A surface that mixes hydrocarbon with charged groups sets a binder two tasks: to cover the nonpolar patches, and to leave each polar group either a partner or access to water. This site on an archaeal HIT family protein posed both, across helices, strands and loops.

Target sequence: MVEDECIFCKIVAGEIPSFKIYEDQNFVAFLDVFPVSEGHALIIPKTHYRWVWDLPNDLYAEYWIVAKKVAKFLQEKLSADFVQVYVEGSQISHAHIWLIPRVFGGSGINRMRFSSDEERMNFVKKAHEKIGILK

Starting minibinder, 79 residues: QEQSAESFLRAFRALIELLEPYNPEFFRLYLELQEAVEKNGVNEEAVEYFMMAVQAAFQKDYEEVERLIEKLLEEIRRQ

This is the structural model for those sequences.
Amino acid sequence: MVEDECIFCKIVAGEIPSFKIYEDQNFVAFLDVFPVSEGHALIIPKTHYRWVWDLPNDLYAEYWIVAKKVAKFLQEKLSADFVQVYVEGSQISHAHIWLIPRVFGGSGINRMRFSSDEERMNFVKKAHEKIGILK
Amino acid sequence: QEQSAESFLRAFRALIELLEPYNPEFFRLYLELQEAVEKNGVNEEAVEYFMMAVQAAFQKDYEEVERLIEKLLEEIRRQ
């Protein structure tokens, strides 16, 4: 199901650009450009579901298998200590999860602060280059 | 390059459709952007500002979206 007003559906369709790190027939993962940490990513189903909990059981299981694959990939590429996972949905009405690579001793889940828009974008671009695309 | 400009304008229109009910100023920015892109084309910096604007919209930070769109327009007009 696709909705004309959904930004995530437009990313899936290729109408809005993204820093993709994974894509298969049912899911896409891409970097957040206002990250909590280096490599902060989202994974979304290509079909529009309002909540993660709305996915049919087989697709739901596949979603978490993909999340495991992407999390391990991020951890390896960035030498992260662990990867946090959050189920999100309060702001965008398309099922999504966050994967947030972390190091031990870090603080809470606040978005990183940058001194300029250019610094933020360069940080994300460098992370994208380090990570690449899984497959 | 021509497909790049057309693709960019379609993506930008998609963003504006989500924002216009909250602030009609976004439609004015779209018209200015359309004129600027047709005259000057699109560059990497403009696309980068657009990507940031899209994600600021995810957070419903409409002031930040407007600021980023104005920066985007500035980058296109600098040519």
């Amino acid at each position: 199901m696709v909705e004309d007003e959904c930004i995530f559906c437009k990313i899936v369709a290729g109408e809005i650009p993204s820093f993709k790190i994974y894509e298969d027939q049912n899911f896409v993962a891409f970097l957040d450009v206002f990250p909590v940490s280096e490599g902060h990513a989202l994974i979304i189903p290509k079909t529009h579901y309002r909540w993660v909990w709305d996915l049919p059981n087989d697709l739901y299981a596949e979603y978490w298998i993909v999340a495991k694959k992407v999390a391990k990939f991020l951890q390896e590429k960035l030498s992260a200590d662990f990867v946090q996972v959050y189920v999100e949905g309060s702001q965008i009405s398309h099922a999504h999860i966050w994967l947030i690579p972390r190091v031990f001793g870090g603080s809470g889940i606040n978005r990183m602060r940058f001194s300029s828009d250019e610094e933020r974008m360069n940080f994300v671009k460098k992370a994208h280059e380090k990570i690449g695309i899984l497959k | 390059q021509e497909q790049s400009a057309e693709s960019f304008l379609r993506a930008f229109r998609a963003l504006i459709e989500l924002l216009e009910p909250y602030n009609p100023e976004f439609f004015r920015l779209y018209l200015e952007l359309q004129e600027a892109v047709e005259k000057n084309g699109v560059n990497e910096e403009a696309v980068e500002y657009f990507m940031m604007a899209v994600q600021a919209a995810f957070q419903k930070d409409y002031e930040e979206v407007e600021r980023l769109i104005e920066k985007l327009l500035e980058e296109i007009r600098r040519q």

Structures and outcomes alike were computed rather than measured, with each change judged from a modelled interface. The binder's third helix made most of the starting contacts, flanked by helices 1 and 4. Each mutant was built on the current lead, initially the starting design, and all changes were in the binder.

The first mutant was A14P/L15V/Y49L/M52V. In helix 1, A14 touched target K10 and L15 had no steady partner. In helix 3, Y49 met target D117 and hydrogen-bonded to E118, while M52 lay against target F34, D117 and M121. Swapping these in gave a weaker predicted binder. L49 lost its contacts, and V52 reached only target V33 and F34. The shorter side chains may have released the target's helix, although proline could also have strained binder helix 1.

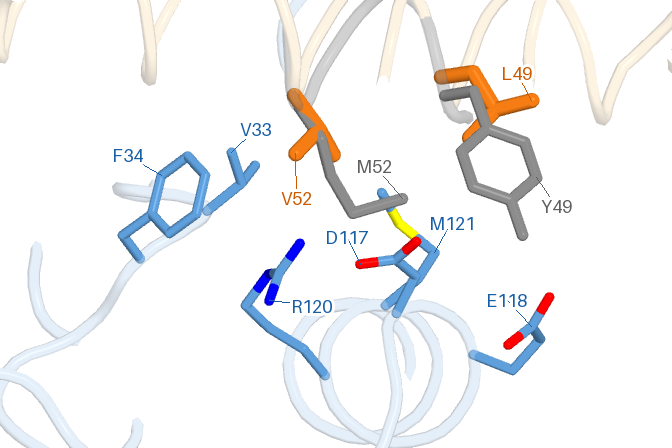
M52V and Y49L near target F34, D117, E118 and M121, with old side chains gray, new ones orange and target residues blue. Here and below, any dashes link polar atoms that lie close in one sampled model; a bond that most other predictions lack is treated as absent in the text.

A56I/L68M changed A56, which rested on target F34, and L68 in helix 4, which grazed target F34 and D117. Predicted engagement with the target faded. I56 still met target F34 and M68 met D117, but binder Q55 lost its hydrogen bond to the target L31 backbone. A branched residue at 56 may have crowded this close approach.

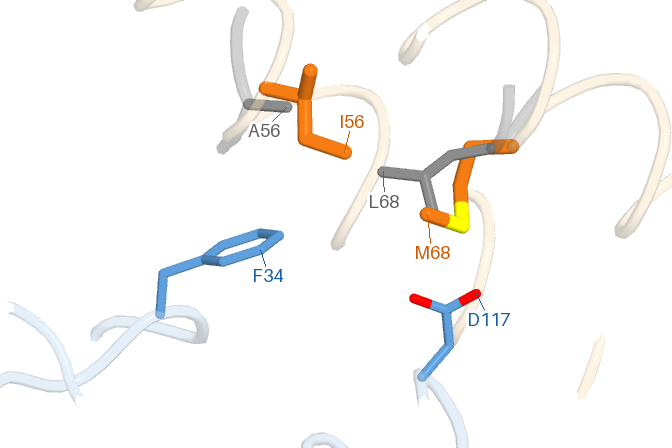
A56I and L68M beside target F34 and D117.

In A14S/Y49F/Q59N/K71E, A14 and Y49 were replaced along with Q59, which made a backbone hydrogen bond with target Q91, and K71, which brushed target D117. With these changes, binding was expected to be poorer. S14 and N59 found hydrogen bonds to target E15 and R111, but those to E118 and Q91 disappeared. Binder E71 also brought a like charge near target D117, a plausible further cost.

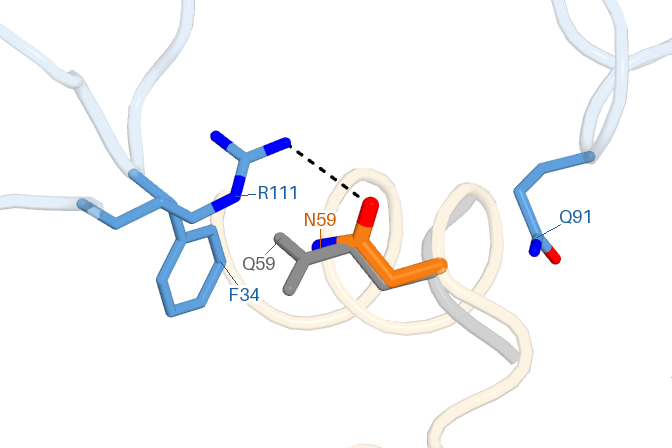
Q59N with target F34, Q91 and R111.

M51F put a ring where methionine had lain across target P17, S18 and F19. The swap left a weaker binder in the prediction. F51 kept those neighbors, while binder Q55 gained a hydrogen bond to target D32 and lost the one to L31. The rigid ring perhaps shifted the seating of helix 3.

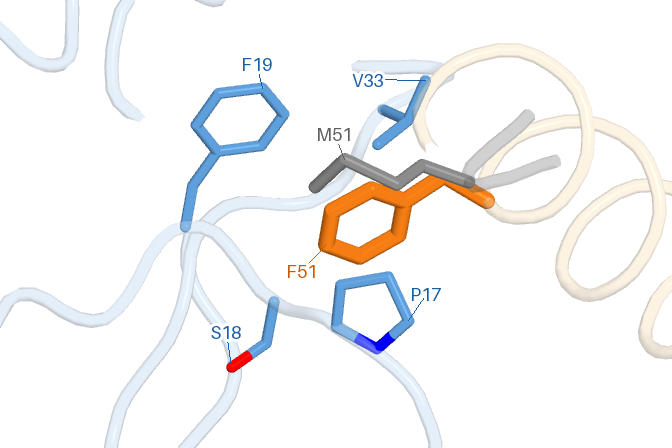
M51F against target P17, S18, F19 and V33.

F50Y/Q55F altered F50, which touched target P17, and Q55, which lay along target D32 to F34 and bonded to the backbone of L31 and V33. Modelled engagement remained about steady. Y50 moved to target I16, and F55 added contact with target F30, so nonpolar burial may have offset the lost hydrogen bonds. The changes were not kept.

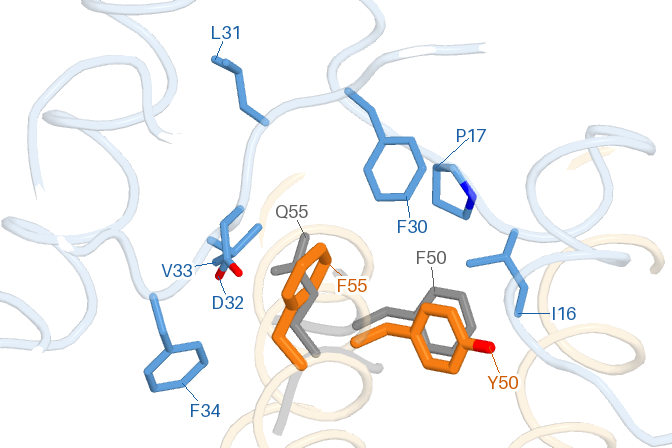
Q55F and F50Y among target I16, P17 and F30 to F34.

Next came L18F/E48N/F50L/I76V. L18 touched target E5 and I7, E48 met target M121 and formed a salt bridge with K125, F50 touched target P17, and I76 had no steady contact. With these replacements, binding was predicted to be better, and the mutant became the current lead. F18 spanned target I7 and I92, N48 hydrogen-bonded to target K125, and L50 stayed on target P17. The ring's reach across two nonpolar residues could explain the gain, but no change was tested alone.

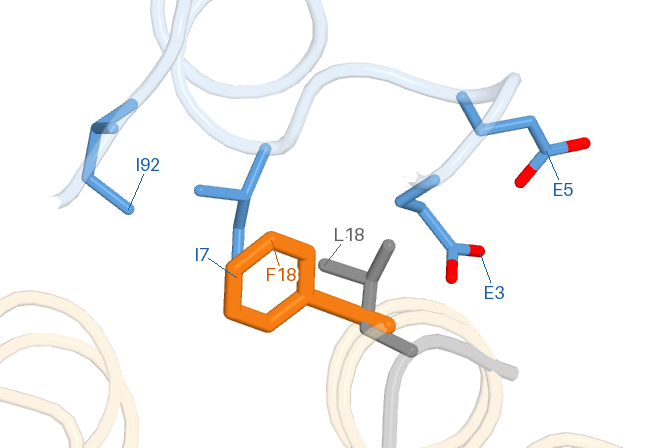
L18F with target E3, E5, I7 and I92.

S7L/L50E/M52K/F58L replaced S7, which grazed target E15, L50 on target P17, M52 on target F34, D117 and M121, and F58, nestled among target I7, F8, I11, F30 and I92. Swapping these in produced a far weaker predicted binder. It could not be placed reliably on the target. Two new charges at packing positions were a likely cause, since stripping water from a charge is costly.

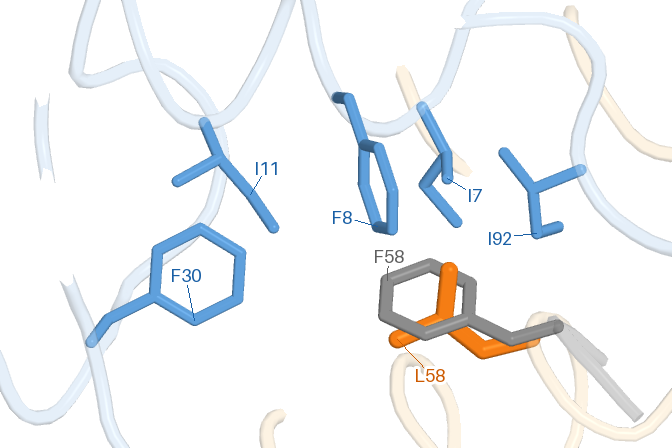
F58L among target I7, F8, I11, F30 and I92.

F18R/M52K/K60A/R67Y changed M52 again, together with F18 on target I7 and I92, the loop residue K60 on target Q91, and R67, salt-bridged to target D117. Computed engagement fell sharply, and no dependable arrangement emerged. Charging two nonpolar positions and removing the salt bridge could each have contributed.

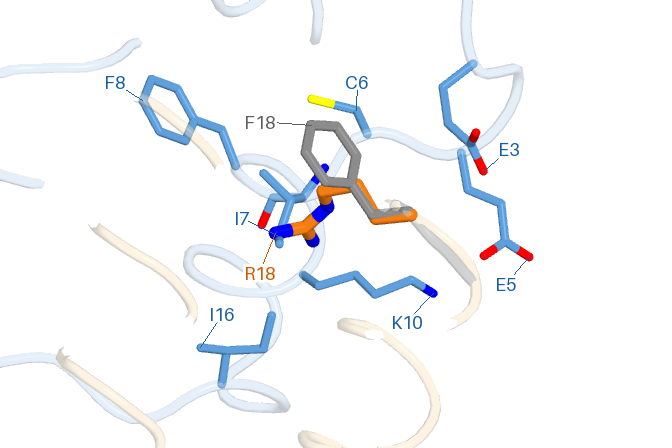
F18R, laid onto the earlier design's pose, near target E5, I7, F8 and K10.

A14I/F58I enlarged A14, then against target K10 and I16, and trimmed F58 in its nonpolar cluster. With both made, binding was expected to be better, and this became the current lead. I14 added contact with target E15, while I58 retained target I7, F8 and I92 but gave up I11 and F30. Fuller packing by helix 1 or an easier fit at 58 may have helped.

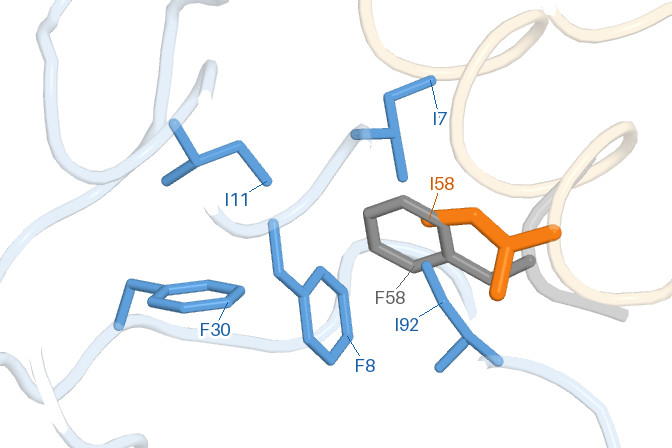
F58I among target I7, F8, I11, F30 and I92.

F18Q/A56V/Q59T/R67K altered F18 on target I7, A56 on target F34, Q59 at target Q91 and R111, and the R67 salt bridge to target D117. The exchange left a much weaker predicted binder, with no trustworthy placement. Lost nonpolar surface at 18 was one possible cause, and valine and threonine, both branched near the backbone, may also have suited helix 3 poorly.

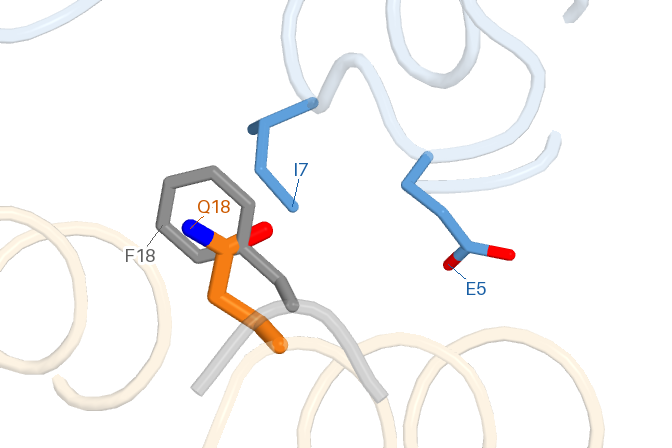
F18Q beside target E5 and I7.

Q55F/I58E changed Q55, lying along target D32 to F34, and I58, against target I7, F8 and I92. Predicted engagement faded greatly. F55 again reached target F30, but E58 held only target I92, and binder I14 lost target E15 and I16. Because Q55F had been tolerated alongside F50Y, the carboxylate in a nonpolar cluster was the likelier cause.

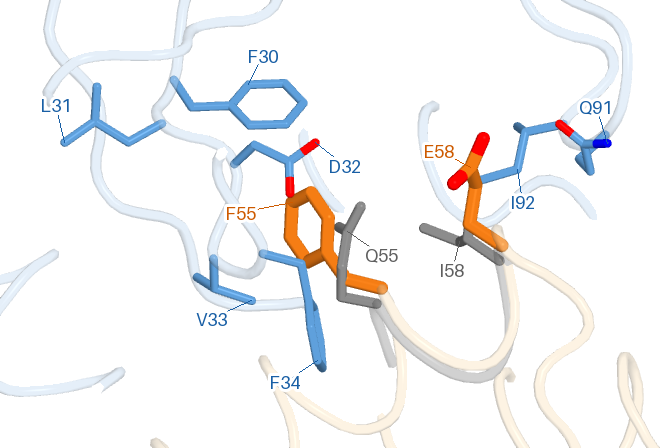
Q55F and I58E with target F30 to F34, Q91 and I92.

F18N/M51A/Q55R/I58H replaced the side chains that covered, respectively, target I7, P17 to F19, D32 to F34, and the cluster around F8. With these changes, binding was expected to be far poorer. The modelled complex was too uncertain to supply contacts, but the simultaneous loss of so much hydrophobic surface offered a reasonable explanation.

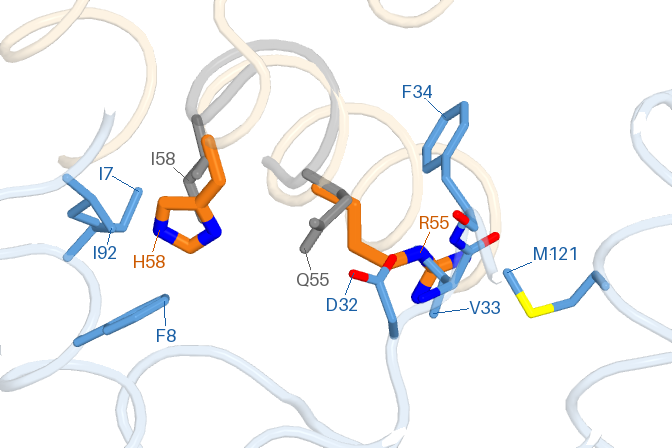
Q55R and I58H, laid onto the earlier design's pose, near target I7, F8, D32 to F34 and I92.

In Q1R/E44D/M51D/V54A, Q1 had no steady partner, E44 paired with target K125, M51 covered target P17 to F19, and V54 touched target I7 and I16. Swapping these in gave a far weaker computed binder whose position remained unresolved. Aspartate at 51 and a smaller residue at 54 probably undermined the nonpolar face of helix 3.

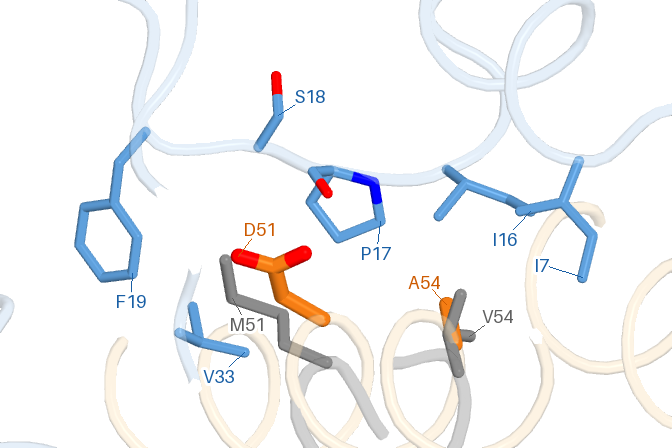
M51D and V54A near target I7, I16 to F19 and V33.

L68F enlarged a helix 4 residue that only skimmed target F34 and D117. Predicted engagement stayed about level, and the current lead was retained. F68 now rested against target F34, and binder E64 was no longer close to the like charge of target D117. These contacts did not explain the absence of a gain.

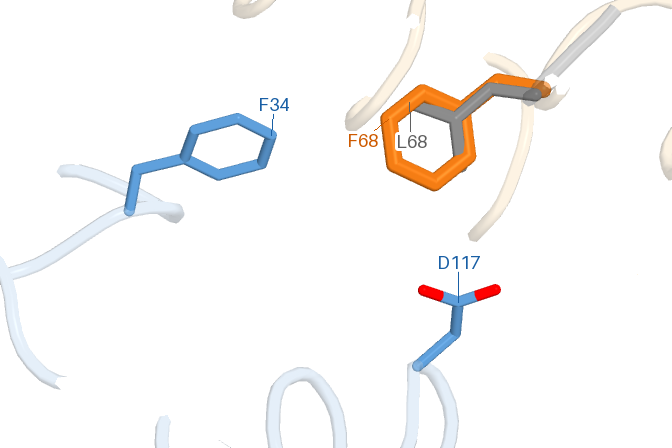
L68F beside target F34 and D117.

S7A/P21K/M51I/I58A changed S7, at the fringe near target E15, and P21, a loop residue without a steady partner, along with M51 on target P17 to F19 and I58 on target I7, F8 and I92. With all four made, binding was expected to be comparable, and the mutant was set aside. K21 formed a salt bridge with target E5, I51 kept target P17 and F19, and A58 lost target F8. Gains and losses may have cancelled.

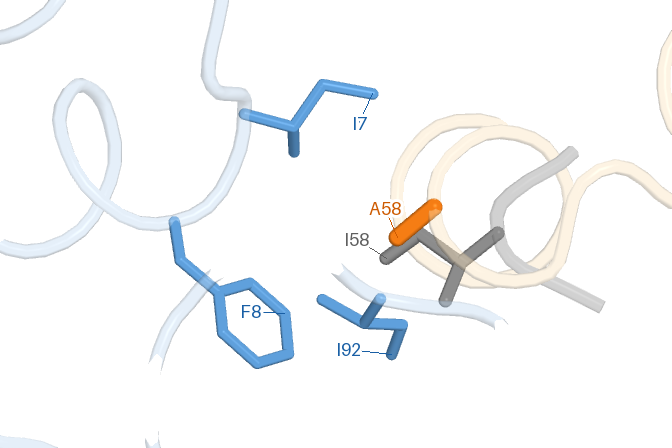
I58A with target I7, F8 and I92.

M51I was then made alone, at the methionine spanning target P17, S18 and F19. This swap yielded a stronger predicted binder, which became the current lead. I51 exchanged target S18 for V33, although binder M52 lost target F34 and D117. Compact, branched hydrocarbon apparently fitted here better than methionine or phenylalanine, suggesting that the accompanying changes had masked its benefit in the previous mutant.

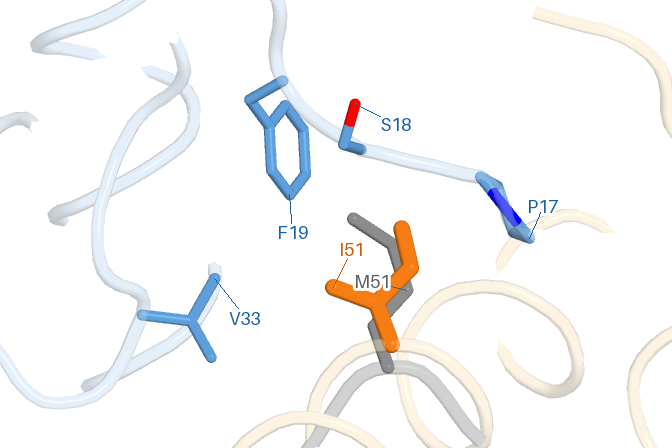
M51I against target P17, S18, F19 and V33.

R10K/K71F altered two peripheral residues, R10 grazing target E15 and K71 grazing target D117. Modelled engagement weakened. Binder K10 made no steady contact, F71 lay against target D117, and the salt bridge to target K125 passed from binder E44 to E45. An aromatic ring was presumably a poorer neighbor for aspartate than lysine had been.

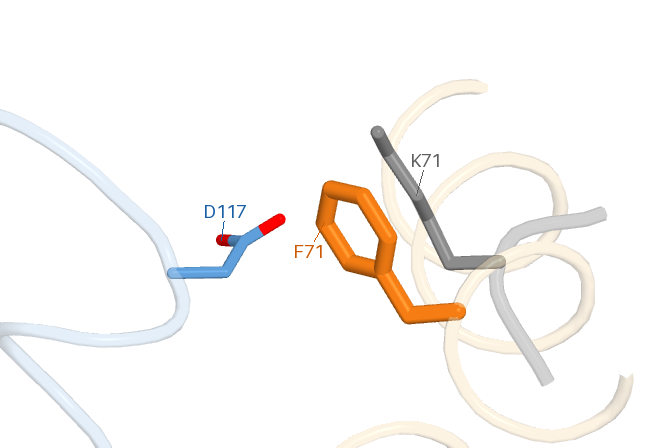
K71F beside target D117.

Q1M/L50D/Q55L/R67W replaced Q1, just within reach of target S18, L50 on target P17, Q55, bonded to the target backbone at L31 and V33, and R67, paired with target D117. With these changes, binding was predicted to be far poorer, and no reliable complex formed in the model. Leucine and tryptophan could not reproduce those polar links, and aspartate probably suited the target proline badly.

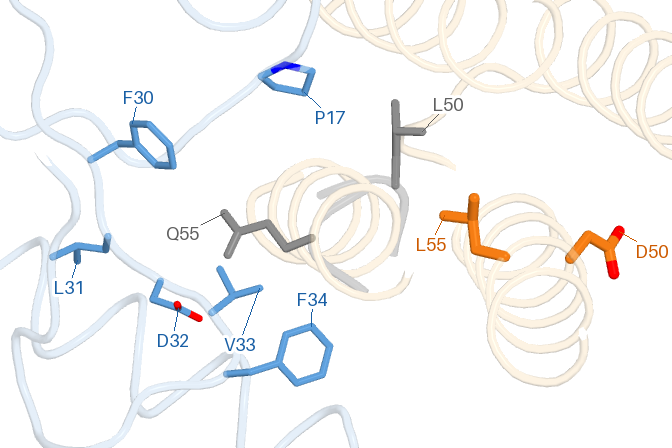
Q55L and L50D, laid onto the earlier design's pose, near target P17 and F30 to F34.

A56V added two methyl groups to the alanine facing target F34. Swapping it in left a far weaker predicted binder. V56 still touched target F34, but binder F18, V54 and Q59 lost target I92, I7 and F34, respectively. The extra bulk probably wedged the surfaces apart, consistent with the earlier mutants carrying isoleucine or valine here.

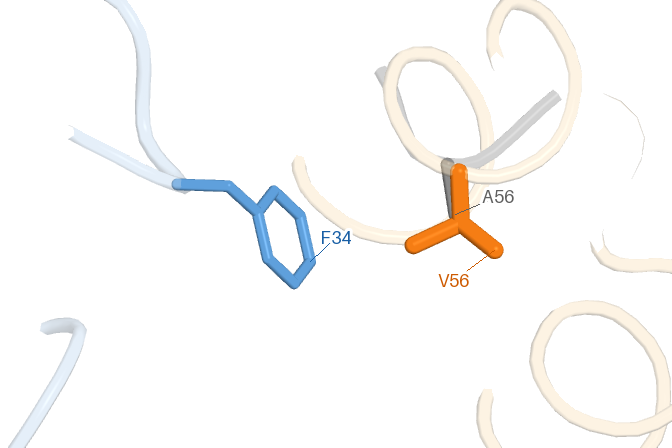
A56V against target F34.

The best design overall combined A14I/L18F/E48N/F50L/M51I/F58I/I76V. Its interface was modelled with confidence, and its predicted binding was far better than that of the starting design.

Final sequence: QEQSAESFLRAFRILIEFLEPYNPEFFRLYLELQEAVEKNGVNEEAVNYLIMAVQAAIQKDYEEVERLIEKLLEEVRRQ

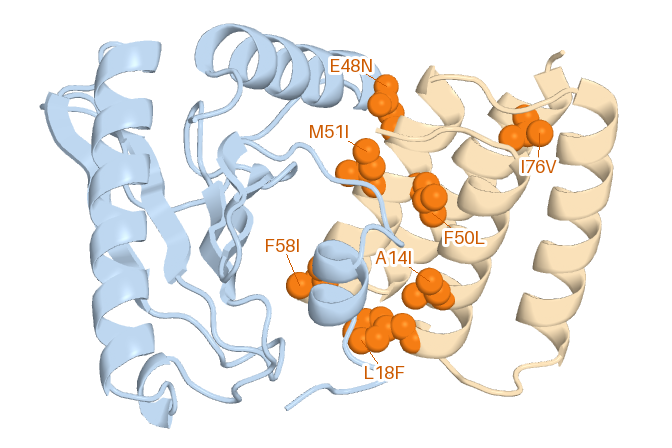
The final complex, with the target pale blue, the binder pale orange and side chains that differ from the start as orange spheres.

The predictions favored a largely nonpolar face on binder helix 3, with side chains of closely matched size. The clearest preferences, each isolated by a single change, were isoleucine at 51 against target P17, F19 and V33, and a small alanine at 56 against target F34. Combined changes supported hydrophobic residues at binder 14, 18, 50, 54 and 58, covering target I7, F8, I16, P17 and I92, with some latitude in size at 58.

Around this face, the favored design kept binder Q55 bonded to the target backbone, although phenylalanine was tolerated there in one pairing, and binder Q59 bonded to target Q91. Binder E44 and R67 supplied opposite charges for target K125 and D117. The predictions argued against branching at binder 56 and an aromatic ring at 51 and, less directly, against charges at 18, 50, 51, 52 or 58 and the loss of positive charge near target D117.